The target is Plasmid stabilization protein, from unclassified Opitutaceae.

Target sequence: MPPGYDFSLSSKAIRSLLGASTRWRRMTMDAIEQLAGNPFAEADLKESSSEGRTYPVVVRENIIITYWVDHGARIVHVMLIEFVKD
Starting nanobody, numbered straight along the chain: QVQLQESGGGLVQAGGSLRLSCATSTHISSLYAVAWFRQAPGKEREFVAVLRIELGLTDYANSVKNRFTISRDNAKNTVYLQMNSLKPEDTAVYYCAAVKKVSIVYRVEDYDNWGQGTQVTVSS

Predicted complex (target, then binder):
């Protein structure tokens, strides 16, 4: 069994990556791989939907990643990738 | 610029409830986040609750979790803060804040649109 999880990207997350600079795209992919490699790590924030599902949020520099962990499937599902612009 | 107007504040006994309203001058769907902050006398403005618009996600300060609920009514361009089980330490001026750009939603300095505030006073 591999020690980490796989990951998936929503359509919106993919569009964010495709619109990002090469530097931001590389940094974002590194962050996603770290999340998938350590799916039990503490997130920076936890937000909730109206149905009560919790979405961990990590902030890396100006990159905000909103995701959830499917422990049954062993997949980290990346829902949003957002960039804080100065 | 987004204009924000709070209403619904007042005096209430401990254990009571209030609902604050924040009317916005624009469609809520055009915003990144709408948040409530509060400021007690002599204290800094502190985060209370946020609604992140994209996925309809919410978060709360630990001190109000499970007592306060943020919600929205898109037809009225209004965001609400339902405050239950109120305590004297909830006494403060409550501010609605909004931002259009991607932001770190609990930081006061990330919000560029603010209401005038509404006073909430909880008596023991």
């Amino acid at each position: 069994m591999p020690p980490g999880y796989d990951f998936s990207l929503s359509s919106k997350a993919i569009r964010s990556l495709l619109g990002a600079s090469t530097r931001w795209r590389r940094m974002t992919m590194d962050a996603i791989e770290q999340l998938a490699g350590n799916p039990f790590a503490e997130a920076d924030l936890k937000e909730s939907s109206s149905e009560g599902r919790t979405y961990p949020v990590v902030v890396r520099e100006n990159i905000i990643i909103t995701y959830w962990v499917d422990h049954g499937a062993r997949i980290v599902h990346v829902m949003l990738i957002e960039f804080v612009k100065d | 610029q987004v204009q924000l107007q709070e209403s619904g504040g007042g005096l209430v006994q401990a254990g009571g409830s209030l609902r604050l309203s924040c009317a916005t001058s624009t469609h809520i769907s055009s915003l990144y986040a709408v948040a409530w902050f509060r400021q007690a006398p002599g204290k800094e403005r502190e985060f209370v609750a946020v609604l992140r618009i994209e996925l309809g996600l919410t978060d709360y300060a630990n001190s109000v979790k499970n007592r306060f609920t943020i919600s929205r009514d898109n037809a009225k361009n209004t965001v609400y803060l339902q405050m239950n089980s109120l305590k004297p330490e909830d006494t403060a001026v409550y501010y609605c804040a909004a931002v259009k750009k991607v932001s770190i939603v609990y930081r006061v300095e990330d919000y560029d649109n603010w209401g005038q505030g509404t006073q909430v006073t909880v008596s023991s």

The structures here are computed, and so is every verdict on binding, which rests on how a structure prediction model scored the interface; nothing was measured.

Take the starting nanobody and make two mutations, Y32G in CDR1 and S103P in CDR3. The binder's Y32 hydrogen-bonds to the target's E82 and packs against it, while S103 only grazes the target's I64. Would Y32G with S103P tighten or loosen the grip on the target?

Result: Loosen it, and by a wide margin, in the model's prediction. The starting design remains the running best. Neither new residue is placed confidently, so there are no new contacts to read. Glycine has no side chain to replace what tyrosine offered E82, which probably hurts, but the pair was tried together and the proline's share is unknown.

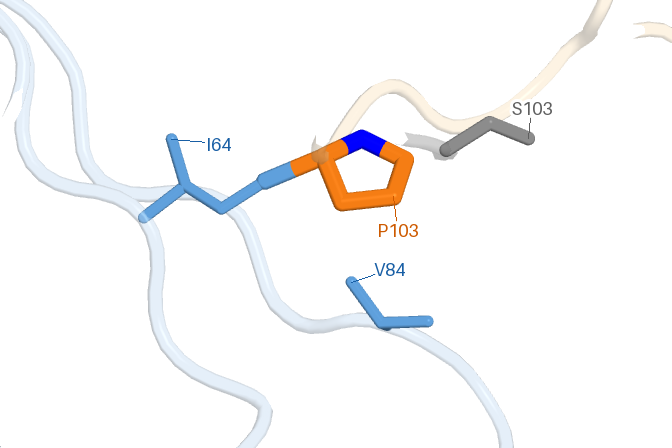
S103P in close-up, with the old side chain in gray, the new one in orange and the target's I64 and V84 in blue. Only one of the repeated predictions is pictured each time, with dashes for its possible hydrogen bonds; some don't hold up in repeat predictions, and the text doesn't count them.

The next design puts I53M in CDR2 and Y106R in CDR3 onto the starting nanobody. I53 makes no steady contact with the target. Y106 packs on L45, a strand residue of the target. Can I order I53M with Y106R without worrying about losing binding?

Result: Yes, binding is predicted to improve, and this design becomes the running best. The contacts don't explain why. M53 still has no steady contact, and R106 touches L45 only lightly, less than the tyrosine did. The two mutations arrived together, so neither can claim the gain.

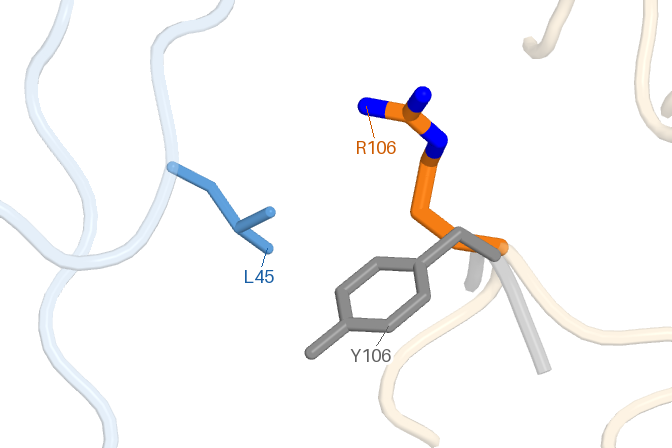
Y106R in close-up, with the target's L45.

Now Y32S, alone, on the running best. The tyrosine in CDR1 still packs on the target's E82 and hydrogen-bonds to it. Serine keeps a hydroxyl but gives up the aromatic ring. Would you keep the Y32S variant or drop it?

Result: Drop it; predicted binding suffers badly, and the running best is unchanged. The model finds no reliable position for S32 against the target. Since this is a single mutation, the loss belongs to position 32. A small hydroxyl side chain is apparently not enough here without the ring's bulk.

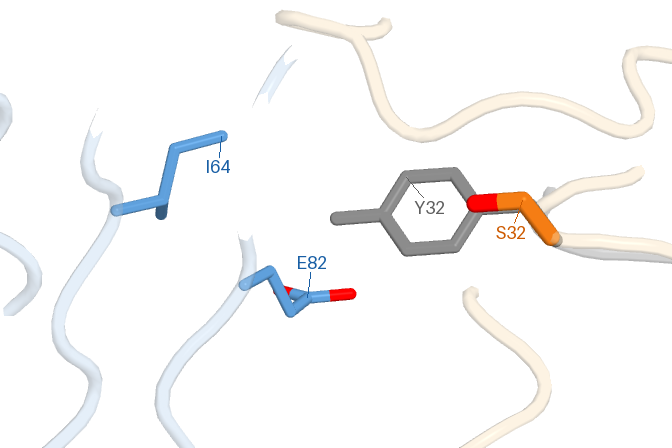
Y32S in close-up, with the target's I64 and E82.

This design carries D59W in CDR2 and V102K in CDR3. D59 lightly touches the target's K46 and E47. V102 packs on E82, F83 and V84, where a target strand runs out into a loop. Categorise D59W with V102K: affinity-enhancing, affinity-reducing, or affinity-neutral.

Result: Affinity-reducing, strongly so by prediction, and the running best stays. This happens despite some gains: W59 packs on K46 and E47, and the binder's R106 picks up a salt bridge with E47 and a hydrogen bond to the backbone of K46. K102, however, keeps only E82 and loses F83 and V84. A charged lysine is probably a poor match for those two greasy residues, though the pair doesn't show which mutation did the damage.

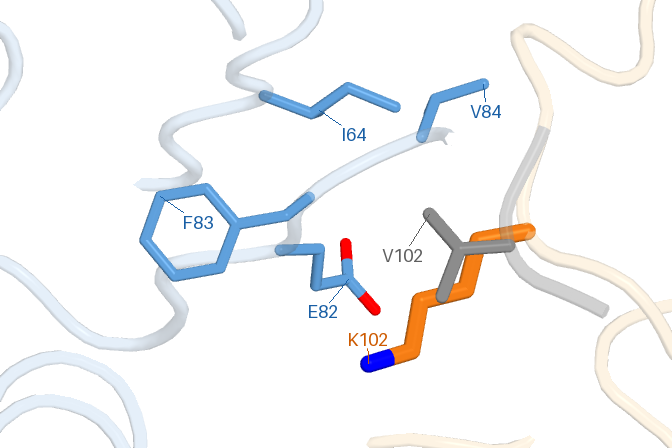
V102K in close-up, with the target's I64, E82, F83 and V84.

Back to position 32 with Y32E, again a single mutation on the running best. It swaps the tyrosine that packs on and hydrogen-bonds to the target's E82 for an acidic side chain. Is the interaction with the target likely to be reinforced by Y32E?

Result: No, it is predicted to be severely undermined, and the running best holds its place. The whole pose shifts. E32 forms a salt bridge with the target's K12, L55 packs on Y55, T58 packs on S50, and G56 makes a backbone-to-backbone hydrogen bond with S50. In exchange, the binder's R52 loses its packing and salt bridge with E47 and its hydrogen bond to T66. Glutamate and E82 are both negative, so repulsion may be what pushes the binder out of its old position.

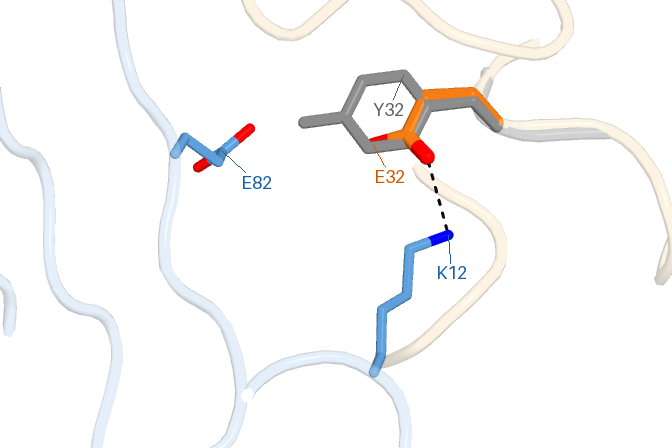
Y32E in close-up, the old binder laid onto the new pose, with the target's K12 and E82.

Two mutations follow on the running best: L55N in CDR2 and S103R in CDR3. L55 packs on the target's L80, and S103 brushes against I64 and V84. Would L55N with S103R tighten or loosen the grip on the target?

Result: Loosen it, the model predicts, so the running best is kept. R103 does reach something new, a hydrogen bond to the backbone of the target's K85, and the binder's K101 gains packing on K85 and D86 plus a hydrogen bond to the backbone of D86. Against that, N55 scarcely meets L80, E54 no longer packs on K12 or L80, and R52 loses its hydrogen bond to T66. Polar asparagine is likely a weaker partner for greasy L80 than leucine was, but the two mutations can't be separated.

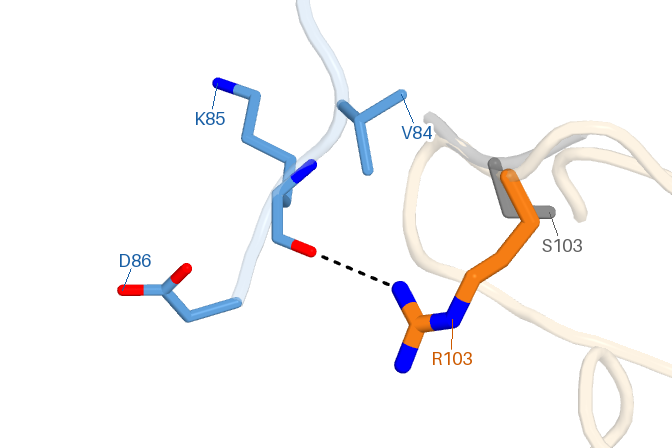
S103R in close-up, with the target's V84, K85 and D86.

The next pair is conservative in chemistry: D59E in CDR2 and I104V in CDR3, on the running best. D59 lightly touches the target's K46 and E47, and I104 packs on V59, a strand residue. Can I order D59E with I104V without worrying about losing binding?

Result: No, binding likely drops, and the running best stays put. E59 sits near the target's E47, which carries the same negative charge, and V104 makes only glancing contact with V59 and I64. The smaller valine probably covers less of that greasy surface. Either mutation could be responsible, or both.

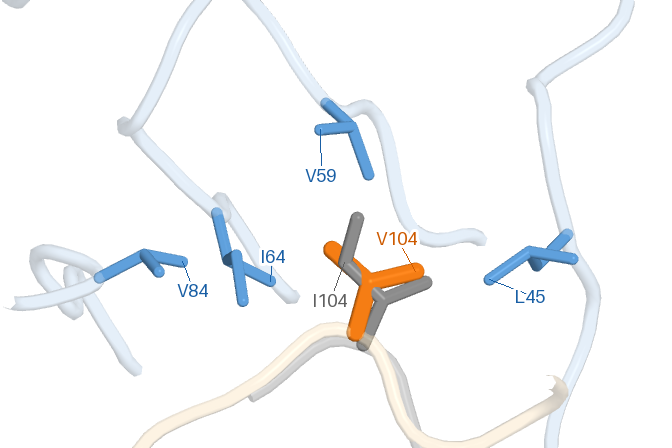
I104V in close-up, with the target's L45, V59, I64 and V84.

R52L changes one CDR2 residue of the running best. R52 is busy: it packs on the target's E47, forms salt bridges with E47 and E82, and hydrogen-bonds to T66. Leucine is of fair size but carries no charge. Would you keep the R52L variant or drop it?

Result: Drop it; the model predicts a large loss, and the running best carries on. L52 has no dependable placement, so no new contacts can be named. The likely reason is charge: leucine can't pair with two acidic residues.

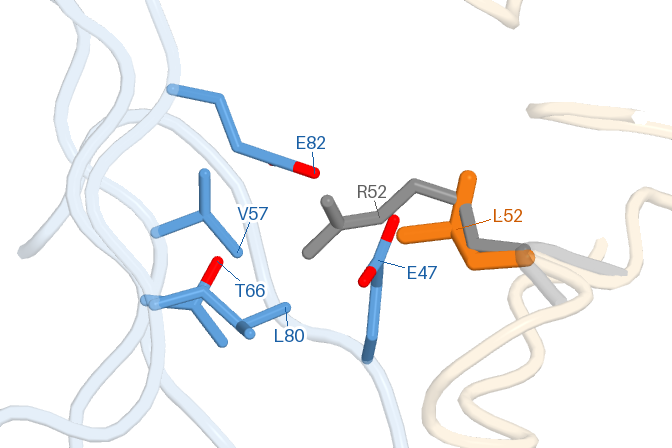
R52L in close-up, the variant laid onto the earlier design's pose, with the target's E47, V57, T66, L80 and E82.

Here L57G in CDR2 is combined with I104L in CDR3. In the running best, L57 packs on the target's E47, S49 and Y55, and I104 packs on V59. Categorise L57G with I104L: affinity-enhancing, affinity-reducing, or affinity-neutral.

Result: Affinity-reducing, by a wide predicted margin, so the running best doesn't change. G57 merely skims E47 and S48, while L104 packs on both V59 and I64. With contact kept at position 104, the missing side chain at 57 looks the likelier cause, although neither mutation was tried alone.

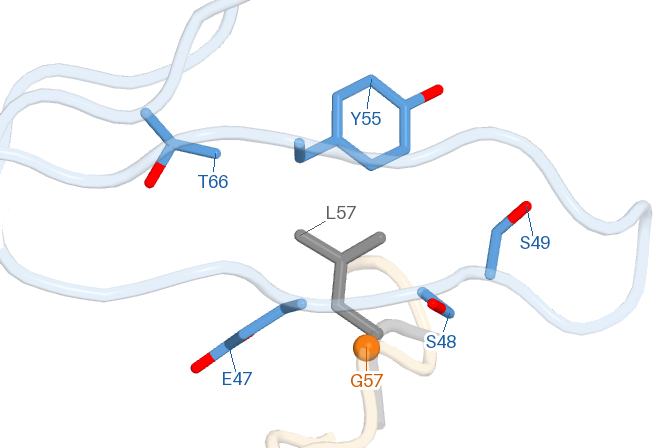
L57G in close-up, with the target's E47, S48, S49, Y55 and T66.

R52Y returns to the CDR2 arginine, which in the running best makes salt bridges with the target's E47 and E82, packs on E47 and hydrogen-bonds to T66. Tyrosine is large and can hydrogen-bond, but it is uncharged. Is the interaction with the target likely to be reinforced by R52Y?

Result: No, the prediction is that it is heavily undermined, and the running best survives. Y52 can't be placed with confidence. Leucine failed here as well, so size and hydrogen-bonding ability seem unable to stand in for a positive charge facing two acids.

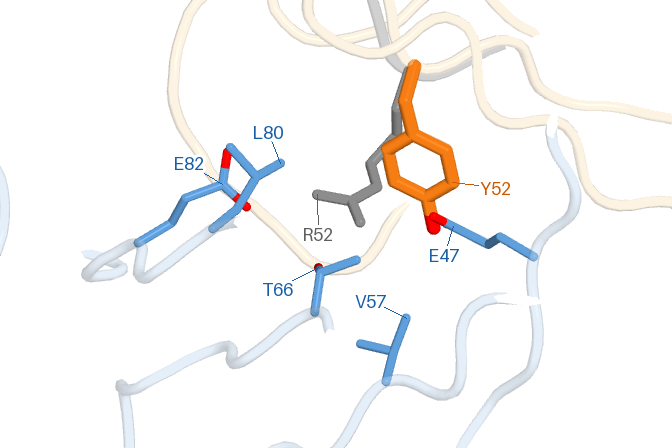
R52Y in close-up, the variant laid onto the earlier design's pose, with the target's E47, V57, T66, L80 and E82.

Y32K gives CDR1 a positive charge at the spot where tyrosine packs on and hydrogen-bonds to the target's E82. It is the only mutation made to the running best. Would Y32K tighten or loosen the grip on the target?

Result: Loosen it, and greatly, according to the prediction; the running best remains. No trustworthy contacts are modelled for K32. An opposite charge facing E82 sounds attractive on paper, but it apparently doesn't make up for the lost aromatic side chain.

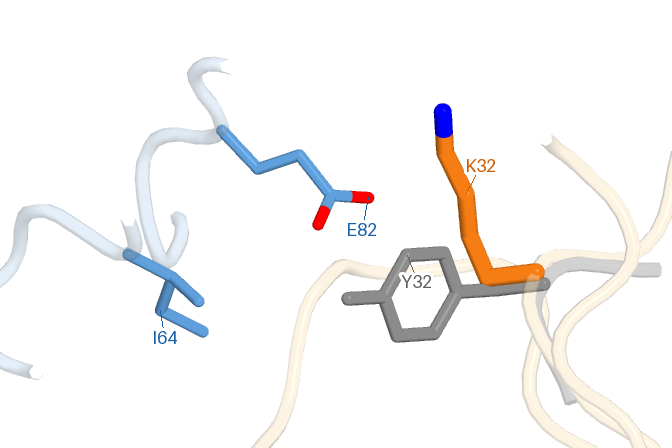
Y32K in close-up, with the target's I64 and E82.

This design joins R52L to L55P, both in CDR2. R52 holds the target's E47, E82 and T66 through salt bridges and a hydrogen bond, and L55 packs on L80. Can I order R52L with L55P without worrying about losing binding?

Result: No, binding is expected to drop sharply, and the running best is retained. Neither L52 nor P55 settles into a confident position. R52L was already predicted to cost a great deal by itself, so it may account for the loss alone, and nothing firm can be said about the proline.

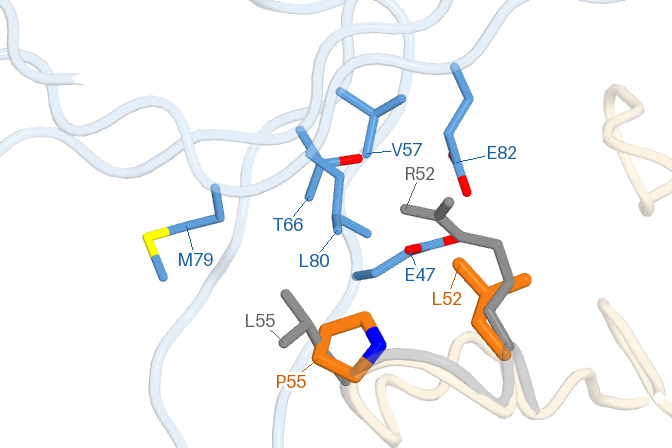
R52L and L55P in close-up, the variant laid onto the earlier design's pose, with the target's E47, V57, T66, M79, L80 and E82.

Y32F is the smallest change yet at this CDR1 position. The tyrosine packs on the target's E82 and hydrogen-bonds to it; phenylalanine keeps the ring and removes only the hydroxyl. Would you keep the Y32F variant or drop it?

Result: Drop it; predicted binding falls steeply, and the running best stands. F32 gets no confident placement. Serine failed with a hydroxyl but no ring, and phenylalanine fails with a ring but no hydroxyl, so the site seems to need both together.

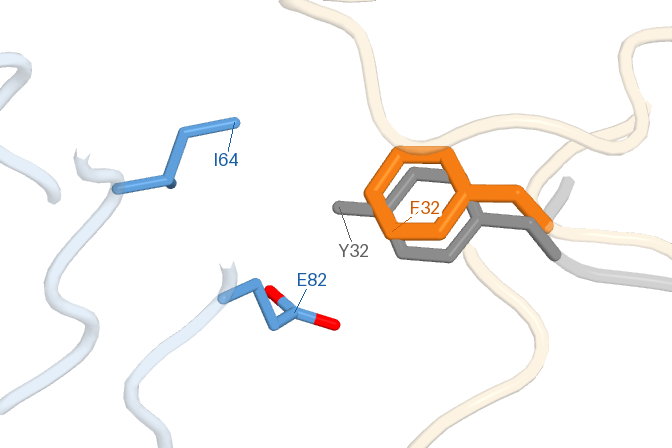
Y32F in close-up, with the target's I64 and E82.

V34M sits near the end of CDR1. In the running best, V34 makes no steady contact with the target, and methionine is a longer greasy residue. Categorise V34M: affinity-enhancing, affinity-reducing, or affinity-neutral.

Result: Affinity-enhancing, the model predicts, and V34M joins the running best. M34 has no steady contact with the target either, so the contacts don't explain the gain. Any benefit is presumably indirect, through the binder itself. As a single mutation, though, it earns the credit.

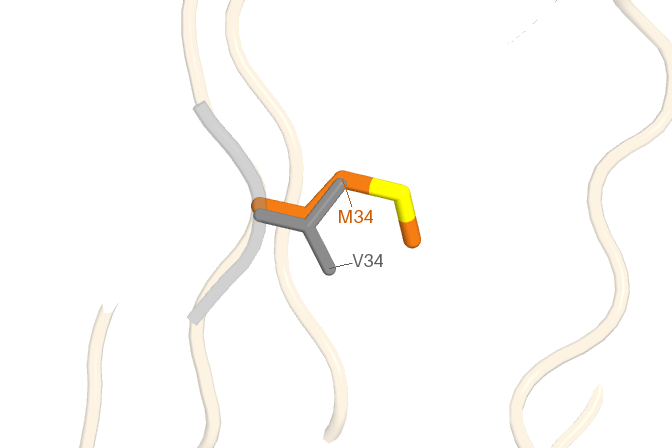
V34M in close-up, where no target residue is close enough to be drawn.

The new running best now takes Y32R in CDR1 and L57E in CDR2. Y32 packs on and hydrogen-bonds to the target's E82, and L57 packs on E47, S49 and Y55. Is the interaction with the target likely to be reinforced by Y32R with L57E?

Result: No, it is likely undermined, with a large predicted loss, and the running best is left alone. Neither new side chain has a confident position. Every earlier replacement of Y32 was also predicted to cost heavily, so R32 could explain this by itself. A glutamate near the target's acidic E47 looks unpromising too, but its own effect is untested.

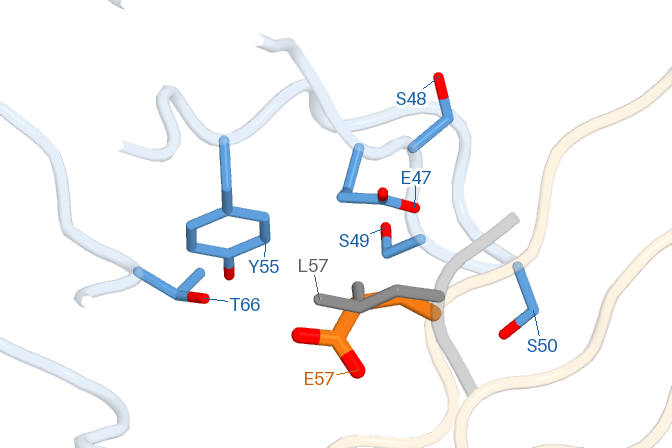
L57E in close-up, with the target's E47, S48, S49, S50, Y55 and T66.

S103G is a single CDR3 mutation on the running best. S103 only brushes the target's I64 and V84, and glycine strips the side chain away. Would S103G tighten or loosen the grip on the target?

Result: Tighten it, by prediction, and S103G is carried forward in the running best. G103 lightly touches the same two residues, so the contacts don't show where the gain comes from. One possibility is that removing a polar hydroxyl beside two greasy residues helps.

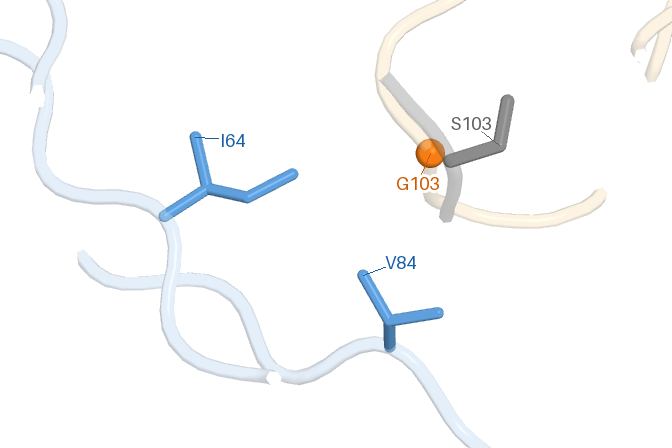
S103G in close-up, with the target's I64 and V84.

Next come V102G and G103Y, neighbours in CDR3. In the running best, V102 packs on the target's E82 and V84, and G103 lightly touches I64 and V84. Can I order V102G with G103Y without worrying about losing binding?

Result: No, a steep drop is predicted, and the running best is untouched. The model is unsure where either residue goes. Removing valine's side chain probably gives up greasy contact with V84, while tyrosine adds bulk next door; the pair doesn't say which matters more.

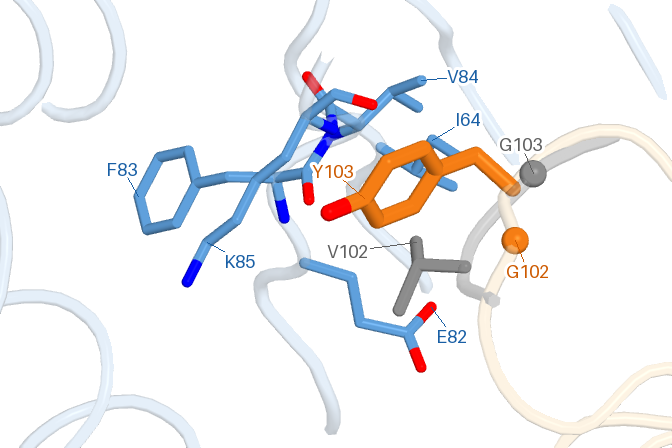
V102G and G103Y in close-up, the variant laid onto the earlier design's pose, with the target's I64, E82, F83, V84 and K85.

This design combines Y32N in CDR1 with L55W in CDR2. Y32 has its packing and hydrogen bond with the target's E82, and L55 packs on M79 and L80. Would you keep the Y32N and L55W variant or drop it?

Result: Drop it; binding is predicted to suffer badly, and the running best continues. Neither N32 nor W55 is modelled with confidence. Asparagine is polar but lacks the aromatic ring, which fits the other losses at position 32. Whether the larger tryptophan could suit M79 and L80 remains open.

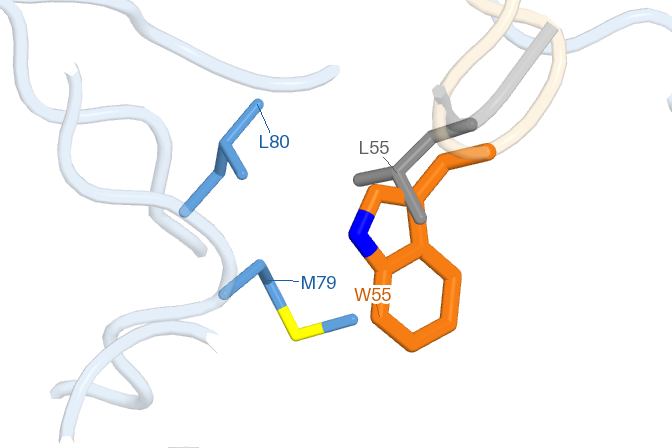
L55W in close-up, with the target's M79 and L80.

Finally, M34V undoes the CDR1 mutation while R106K alters CDR3. M34 has no steady contact with the target, and R106 now forms a salt bridge with the target's E47. Categorise M34V with R106K: affinity-enhancing, affinity-reducing, or affinity-neutral.

Result: Affinity-reducing, in the model's view, so the running best is final. V34 still touches nothing steadily, and K106 only grazes L45, without the salt bridge. Lysine is positive as well, so charge alone doesn't seem to secure that contact. Losing M34 may also contribute, since gaining it was predicted to help.

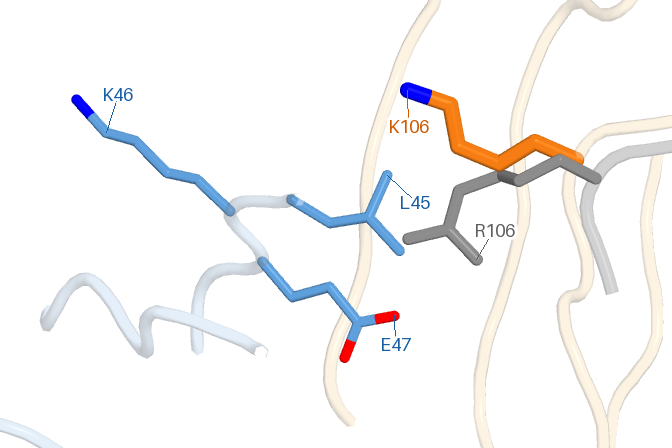
R106K in close-up, with the target's L45, K46 and E47.

The overall best is therefore the design with V34M, I53M, S103G and Y106R, predicted to bind far better than the starting nanobody.

Final sequence: QVQLQESGGGLVQAGGSLRLSCATSTHISSLYAMAWFRQAPGKEREFVAVLRMELGLTDYANSVKNRFTISRDNAKNTVYLQMNSLKPEDTAVYYCAAVKKVGIVRRVEDYDNWGQGTQVTVSS

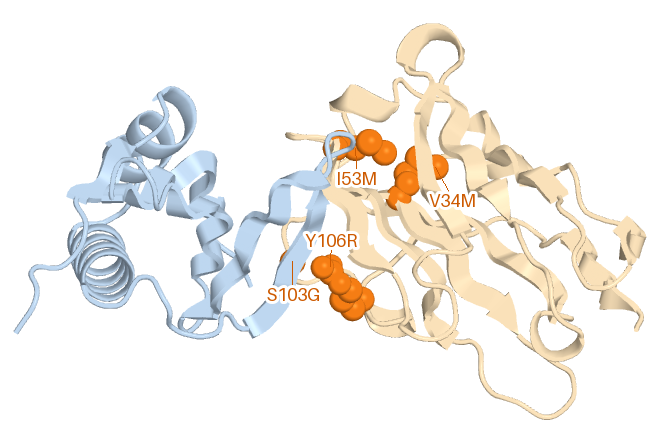
The whole final complex, with the target in pale blue, the binder in pale orange and the side chains that differ from the start as orange spheres.

So what does this target want from a binder? Above all, the predictions favor keeping Y32 and R52. Y32 meets the target's E82 with a ring and a hydroxyl, and neither part alone, nor a charge of either sign, was predicted to replace it. R52 should stay a positively charged arginine facing E47 and E82; leucine and tyrosine were both predicted to fail there.

Around them, greasy side chains look right: L55 on M79 and L80, L57 beside Y55, V102 against V84, and I104 on V59. Polar, charged or missing side chains at 55, 57 and 102 came with predicted losses, but always alongside another mutation, so this is a leaning rather than a proof. E54, paired with K12, and T58, bonded to the backbone of S48, were never varied and are sensibly left alone.

At 103, the predictions favor glycine; proline, arginine and tyrosine appeared only in losing pairs. At 106, arginine is the better bet, with its salt bridge to E47, though it was never tested by itself. M34 is favored without touching the target, a reminder that contacts don't tell the whole story. What to avoid, then, is disturbing Y32 or R52, placing more negative charge near E47 or E82, and trusting a new contact to pay for a lost one.